# Designing a minibinder against a Nitratireductor outer membrane lipoprotein

A binder at this site faces mixed chemistry: β-strands display aromatic and aliphatic side chains among serines and threonines, while the adjoining loops carry both acids and bases. It must cover nonpolar surface without stranding polar groups. The target is an outer membrane lipoprotein from Nitratireductor, possibly a single domain of it, and the binder is a helical protein of 82 residues. All structures and effects on binding here are computed, with nothing measured in the laboratory.

Target sequence: MPDGGGQRAARQTGVEGQWMGTDGVAVSTLQGGRFSSRAVETGEVLTEGSYSHRGAQTIDLSFYSLKSQRQTSATCLLASSDRMNCTLANGTNFVLTRTSGVS

Starting binder: MSLKEEYEKIKKLLDKVYDITGELYVIGAFSAMSEEDLQELAKILGIEDLYDKMSRSELHKYIFKIIEEKEKAKEELKKELQ

The two are predicted to dock like this:
Amino acid sequence: MPDGGGQRAARQTGVEGQWMGTDGVAVSTLQGGRFSSRAVETGEVLTEGSYSHRGAQTIDLSFYSLKSQRQTSATCLLASSDRMNCTLANGTNFVLTRTSGVS
Amino acid sequence: MSLKEEYEKIKKLLDKVYDITGELYVIGAFSAMSEEDLQELAKILGIEDLYDKMSRSELHKYIFKIIEEKEKAKEELKKELQ
Repeated sequence: MPDGGGQRAARQTGVEGQWMGTDGVAVSTLQGGRFSSRAVETGEVLTEGSYSHRGAQTIDLSFYSLKSQRQTSATCLLASSDRMNCTLANGTNFVLTRTSGVS
Repeated sequence: MSLKEEYEKIKKLLDKVYDITGELYVIGAFSAMSEEDLQELAKILGIEDLYDKMSRSELHKYIFKIIEEKEKAKEELKKELQ
């Protein structure tokens, strides 16, 4: 039996799970303070990193591109249960939408 | 031509790509780019003639593929130089 028993009631963060940009080329996973993204078509891991909360609805992302070997960061606001409005360190805004994910 | 020169050419191209995209390509958020930046990206990647022939979704996926191919080529050259 899939069991969400003793753990499901304590979670207050809406950020855990899988998220996708509007282009559909990469899927990001947020879980347990960890952040990563993978190419949808190949499953290749593209980034590794972490997130931390500033507040109930706001996280800071920090991640490293395994392809370009560059570090970057973003701040995301959880605008609804399935949408985050994010801003990269350089000021660029982007949106992540919750997905059921593909491996 | 030397492998070092080939490596530097690809590196210079990818540096320009990253200046335009930041890291949007690795999170699949090319739609966050302005039309001006997307056009410039298509120009430096040599696909500006495809800009009007593809949907935005198709174009973003194609650009993503090109960047990954160039990163792979760069990595292979780096290994040969060491």

Substitutions always refer to the binder. Each variant is built on and compared with the reference, the best design up to that point.

## 1. L24F

L24F is predicted to be harmless, scoring level with the reference, which stays unchanged. In binder helix 2, Phe24 rests against target Leu88 and Thr92 just as leucine does, so the larger ring appears to fit without adding much.

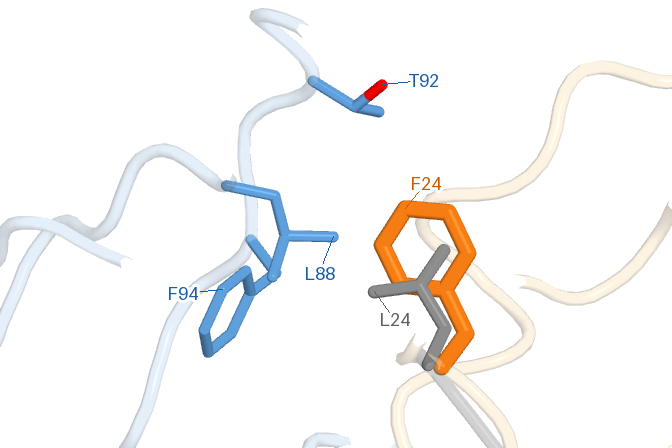
L24F beside target Leu88, Thr92 and Phe94, with the old side chain gray, the new one orange and target residues blue. The close-ups each come from a single predicted structure, whose polar contacts are dashed; the text goes by what most predictions agree on, which may be fewer bonds.

## 2. E23K, E71Q

E23K with E71Q scores below the reference. Binder Glu23 in helix 2 normally touches target Thr72, and Glu71 in helix 5 touches target Lys67. The variant has no reliable docked structure, though losing acids near target Lys67 and Arg70 may be unfavorable.

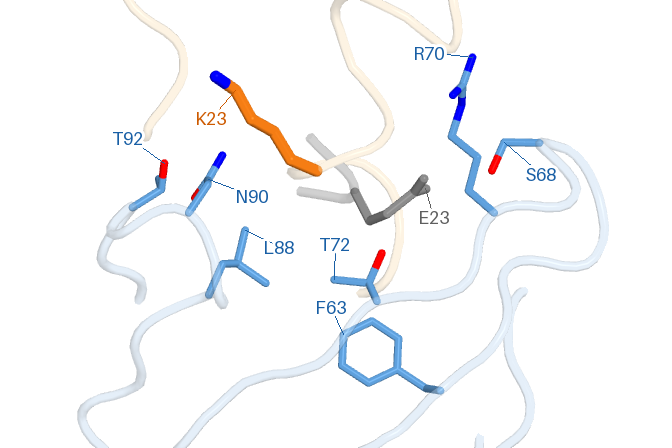
E23K near target Ser68, Arg70 and Thr72.

## 3. D15L, G22Y, K61R

Together, D15L, G22Y and K61R are predicted to be very harmful. Binder Asp15 and Gly22 have no consistent target contact, while Lys61 lies against target Val25. The variant cannot be placed with confidence, so contacts offer no explanation. Tyrosine may crowd a loop that had glycine.

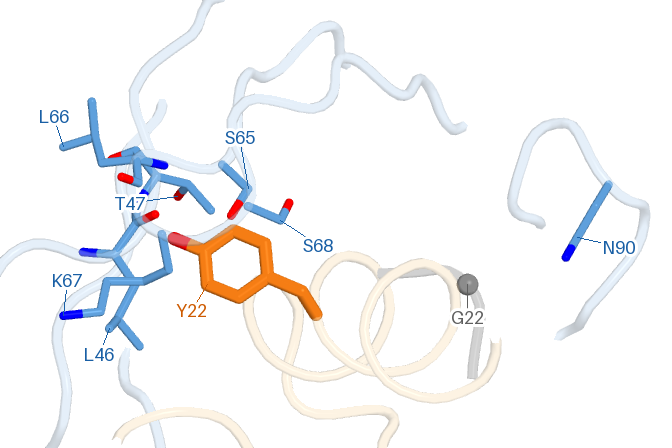
G22Y laid onto the earlier design's pose, near target Leu46, Ser65 and Lys67.

## 4. I27G, E68V, E71P

The combination of I27G, E68V and E71P scores far below the reference, and its binding mode is uncertain. Glycine removes the helix 2 side chain that meets target Phe63 and Phe94, and proline may distort binder helix 5. Either could outweigh removing binder Glu68 from beside the like-charged target Glu44.

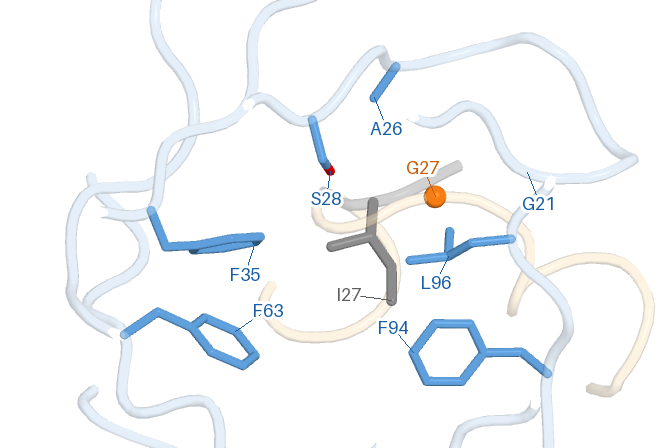
I27G facing target Phe35, Phe63 and Phe94.

## 5. Y18F, G28M, E71P

Y18F, G28M and E71P are predicted to do great harm, leaving no dependable pose. Binder Tyr18 only grazes the target, but Gly28 forms a backbone hydrogen bond with target Asp23. Methionine might disrupt that loop geometry, although the proline is again a suspect.

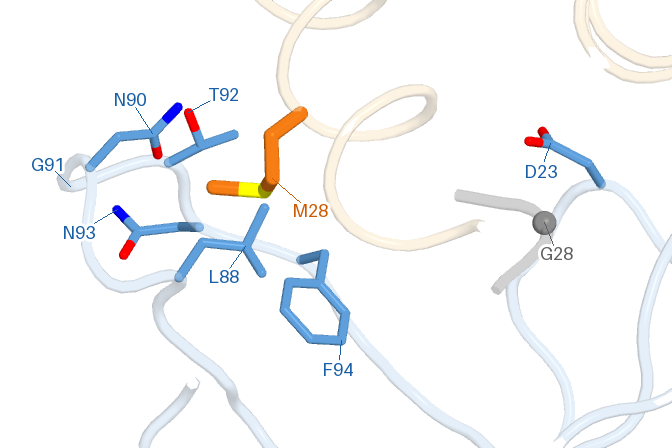
G28M laid onto the earlier design's pose, near target Asp23, Thr92 and Phe94.

## 6. L24T, A32K

L24T plus A32K scores well below the reference and fails to dock convincingly. Threonine offers target Leu88 and Thr92 less nonpolar surface than leucine. Lysine adds bulk and charge where binder Ala32 brushes the target strand from Thr92 to Phe94. Their effects cannot be separated.

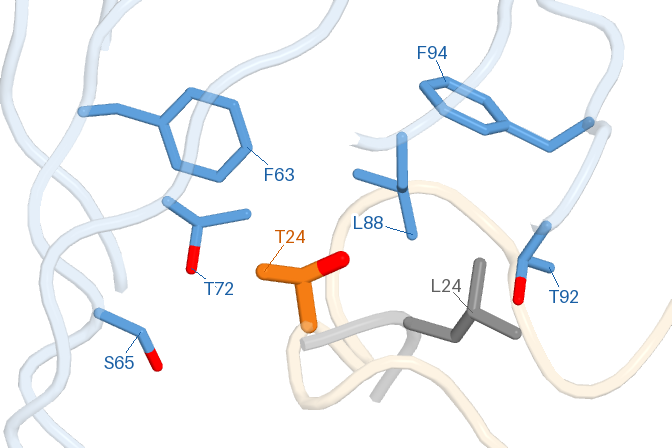
L24T beside target Leu88, Thr92 and Phe94.

## 7. A29N

A29N is predicted to be helpful and becomes the reference. Alanine in this binder loop touches only target Phe94. Asparagine keeps that contact and hydrogen-bonds to target Thr22 and the Val95 backbone, while its own backbone bonds to target Asp23. A small amide seems well suited to this polar edge of the aromatic patch. Binder Gly28 also gains a backbone bond to target Thr22, and binder Asp19 a salt bridge to target Arg70.

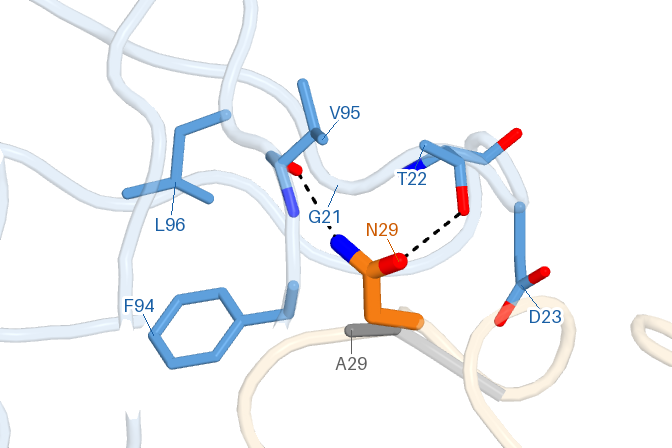
A29N among target Thr22, Asp23, Phe94 and Val95.

## 8. D15Y, S31L

With D15Y and S31L, the design scores below the reference. Binder position 15 remains peripheral. Leu31 lies against target Asp23 but cannot make serine's hydrogen bond to target Thr22, and binder His60 and Lys61 lose their contacts with target Asp23 and Val25. A greasy side chain probably suits this polar loop poorly.

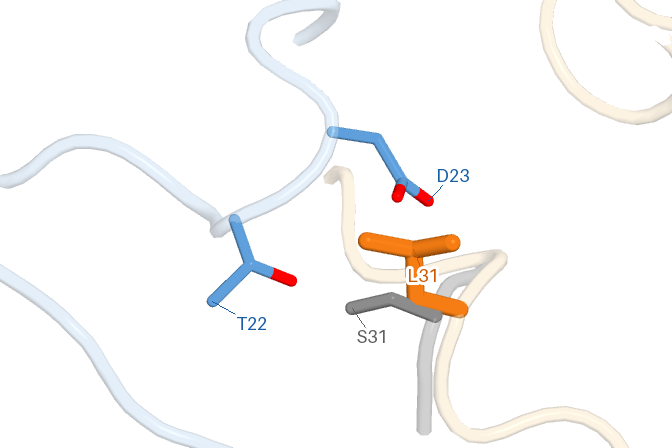
S31L beside target Thr22 and Asp23.

## 9. A32S, E68M

A32S and E68M are predicted to be very helpful, and both are carried forward. Binder Ser32 turns a glancing contact into a hydrogen bond with the target Asn93 backbone. Binder Met68 packs against target Glu44, where glutamate placed like charges together. The salt bridge to target Lys67 passes from binder Glu68 to Glu71. Relieved repulsion and the new bond may both contribute.

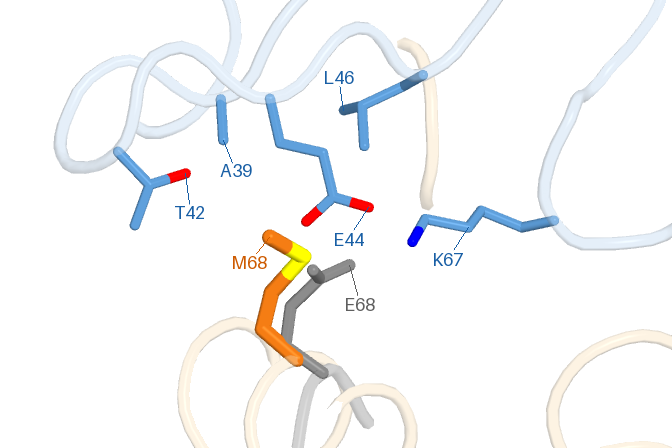
E68M near target Glu44, Leu46 and Lys67.

## 10. V26T, F64V

V26T with F64V scores far below the new reference. Binder Thr26 keeps the backbone bond to target Ser37 but loses valine's packing against target Leu46, Ser65 and Lys67. Binder Val64 reaches target Val25 but, unlike phenylalanine, misses Ala39 and Leu46. Uncovering Leu46 from both sides is a likely cost.

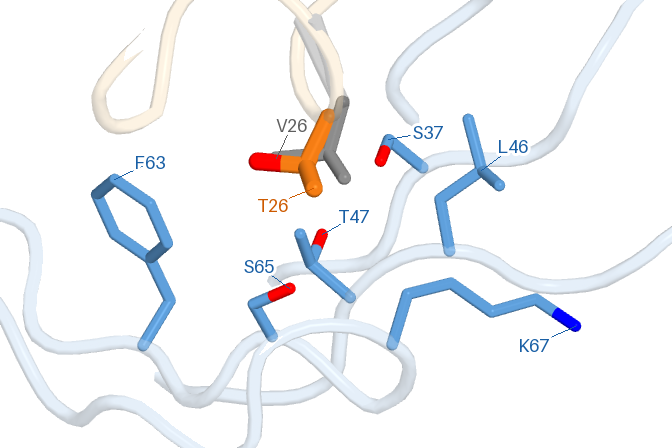
V26T near target Ser37, Leu46 and Thr47.

## 11. I27L, F30G, K65R

The set I27L, F30G and K65R scores above the reference and replaces it. Binder Leu27 touches target Phe63 as well as the Phe35 and Phe94 that isoleucine reaches. Gly30 keeps the backbone bond to target Asp23 without a ring pressed against that acid. Arg65 forms a salt bridge to target Glu41, where lysine had no lasting partner. Binder Glu23 also gains hydrogen bonds to target Ser65 and Ser68. No substitution can be credited alone.

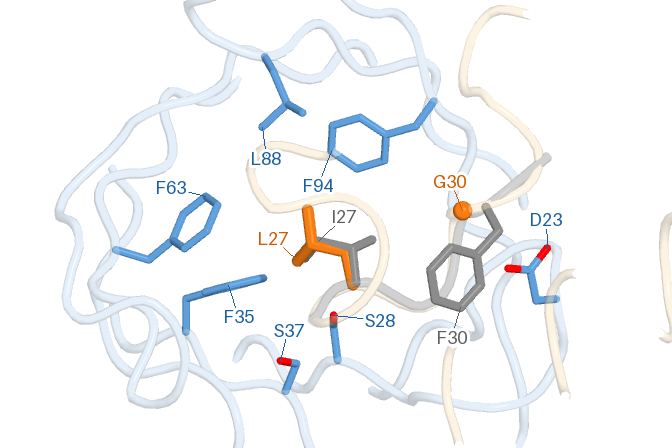
I27L and F30G with target Asp23, Phe35, Phe63 and Phe94.

## 12. L24P, L27F, M68Q

Severe harm is predicted for L24P, L27F and M68Q, which yield no trustworthy complex. Proline may break binder helix 2, phenylalanine may crowd the target's aromatic cluster, and glutamine is a more polar partner than methionine for target Leu46.

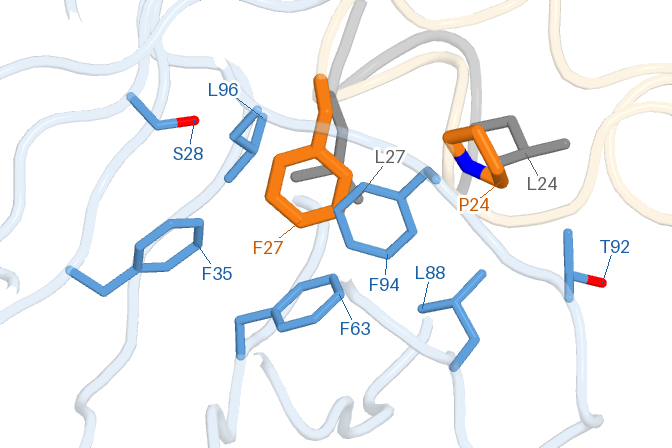
L27F and L24P near target Phe35, Phe63, Leu88 and Phe94.

## 13. Y18R, L27K, K61R

Y18R, L27K and K61R score far below the reference, also without a settled pose. Arginine replaces a binder tyrosine that now packs against target Lys67 and Ser68, while Lys27 would put a charge among target phenylalanines. Both look more disruptive than the conservative change at binder position 61.

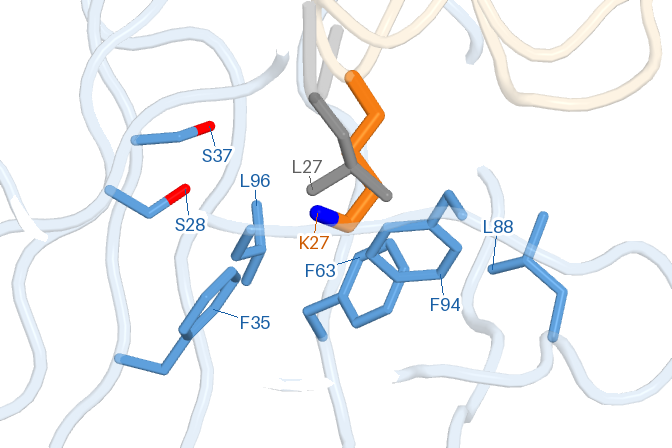
L27K facing target Phe35, Phe63 and Phe94.

## 14. D19E, L27E

Pairing D19E with L27E is predicted to be strongly harmful. Binder Glu19 loses aspartate's salt bridge to target Arg70, which binder Glu23 takes over. Binder Glu27 leaves target Phe35 and Phe94 and hydrogen-bonds to target Ser65. That bond probably cannot repay the lost nonpolar packing.

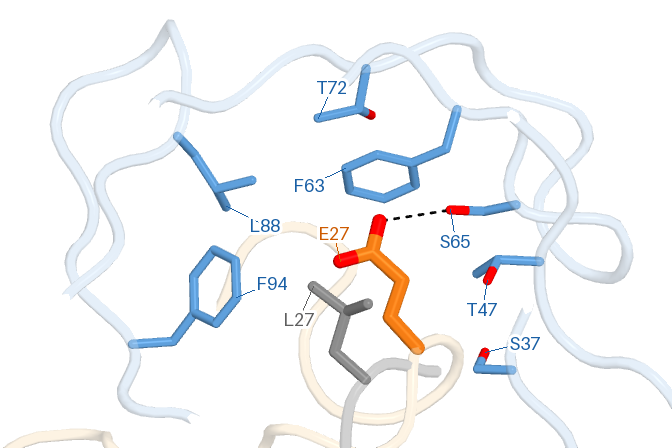
L27E near target Thr47, Phe63, Ser65 and Phe94.

## 15. Y18K, D19N, V26M

The variant carrying Y18K, D19N and V26M scores below the reference. Binder Lys18 bonds to the target Ser68 backbone but lies against the like-charged Arg70, and binder Asn19 reduces the Arg70 salt bridge to a hydrogen bond. Met26 keeps target Leu46 but loses Thr47 and Lys67. Charge pairing and fit both appear poorer.

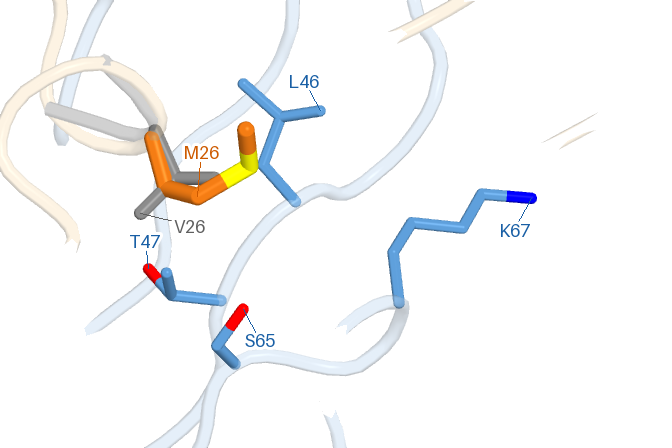
V26M beside target Leu46, Thr47 and Lys67.

## 16. E23Q, M68E, E71D

E23Q, M68E and E71D together score far below the reference. Binder Gln23 trades hydrogen bonds with target Ser65 and Ser68 for a bond to the Arg70 backbone. Binder Glu68 gives up target Leu46 and again sits close to the acidic Glu44. A salt bridge from binder Asp71 to target Lys67 apparently cannot compensate.

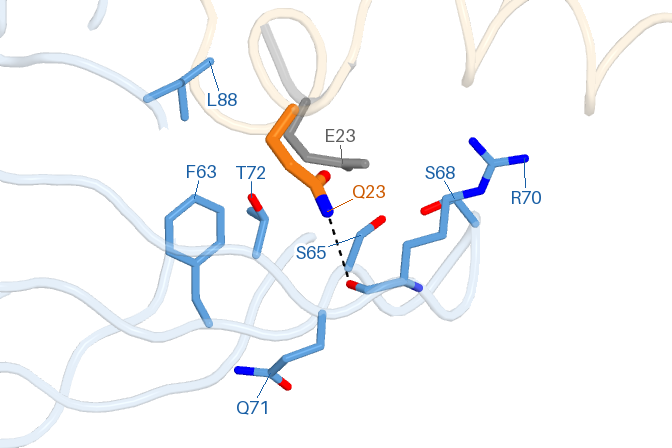
E23Q among target Ser65, Ser68, Arg70 and Thr72.

## 17. S32E, F64Y

S32E with F64Y is predicted to be harmful. Binder Glu32 gains hydrogen bonds to target Thr22 and the Val95 backbone, but binder Asn29 loses its bond to the Thr22 backbone. Binder Tyr64 keeps target Val25 while losing Ala39 and Leu46, perhaps because its hydroxyl fits that nonpolar surface badly.

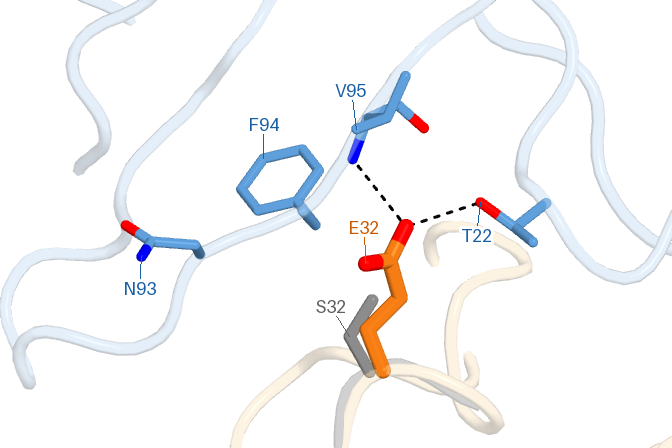
S32E near target Thr22, Phe94 and Val95.

## 18. L27Y

L27Y alone scores far below the reference. Tyrosine retains all of leucine's partners and adds target Leu88, while binder Val26 loses target Lys67. These contacts hardly explain so large a drop; crowding or a buried hydroxyl may be responsible.

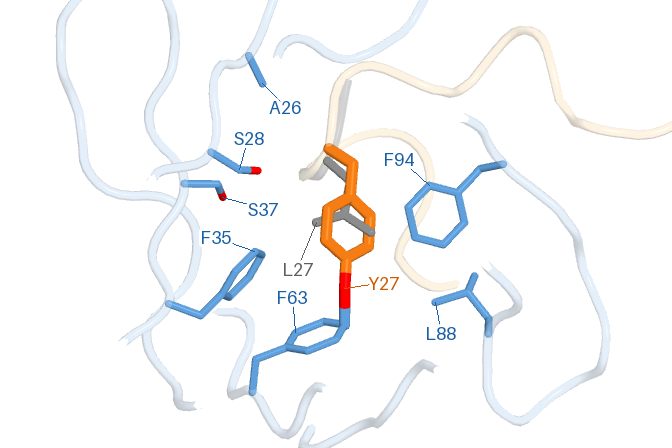
L27Y among target Phe35, Phe63, Leu88 and Phe94.

## 19. V26H, G30Q, A42V

V26H, G30Q and A42V are predicted to be very harmful. Binder His26 hydrogen-bonds to target Ser65 but loses valine's packing against target Thr47 and Lys67. Gln30 keeps the backbone bond to target Asp23, and binder position 42 stays off the interface. Histidine's fit is the most visible suspect, though it is not tested alone.

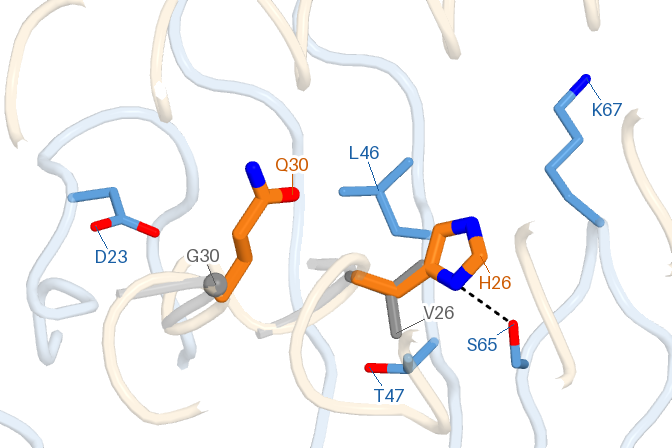
V26H and G30Q with target Asp23, Leu46, Thr47 and Ser65.

## What the target wants

The best design is variant 11, carrying I27L, A29N, F30G, A32S, K65R and E68M. It scores far above the start, with a confidently predicted interface.

Final binder: MSLKEEYEKIKKLLDKVYDITGELYVLGNGSSMSEEDLQELAKILGIEDLYDKMSRSELHKYIFRIIMEKEKAKEELKKELQ

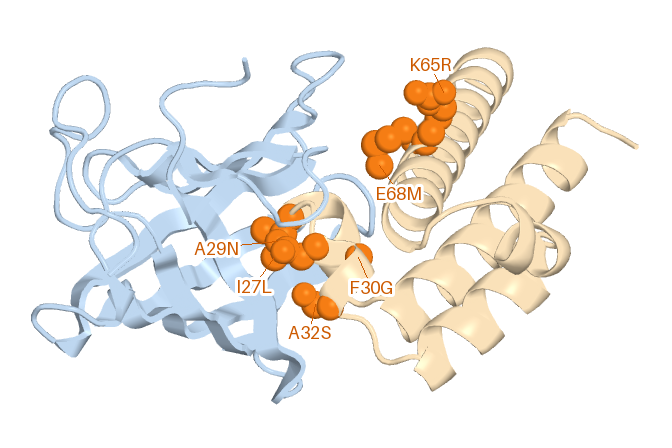
The final complex, with the target pale blue, the binder pale orange and side chains that differ from the start as orange spheres.

The predictions favor a closely fitted nonpolar center. Binder position 27 suits leucine, facing target Phe35, Phe63 and Phe94, and position 24 accepts leucine or phenylalanine against target Leu88 and Thr92. Binder Val26, Phe64 and Met68 together cover target Leu46.

Around that center, the favored pattern is polar. A compact binder loop of Gly28, Asn29, Gly30 and Ser31 hydrogen-bonds to target Thr22 and Asp23, with Ser32 beside target Phe94. Binder Asp19 pairs with target Arg70, binder Glu23 with target Ser65 and Ser68, and binder Arg65 with target Glu41.

The predictions argue against tyrosine or a charge at binder position 27, an acid at 68, replacing Val26 or Phe64, and proline in the contacting helices. Apart from L27Y, these cautions rest on combined substitutions and are less certain.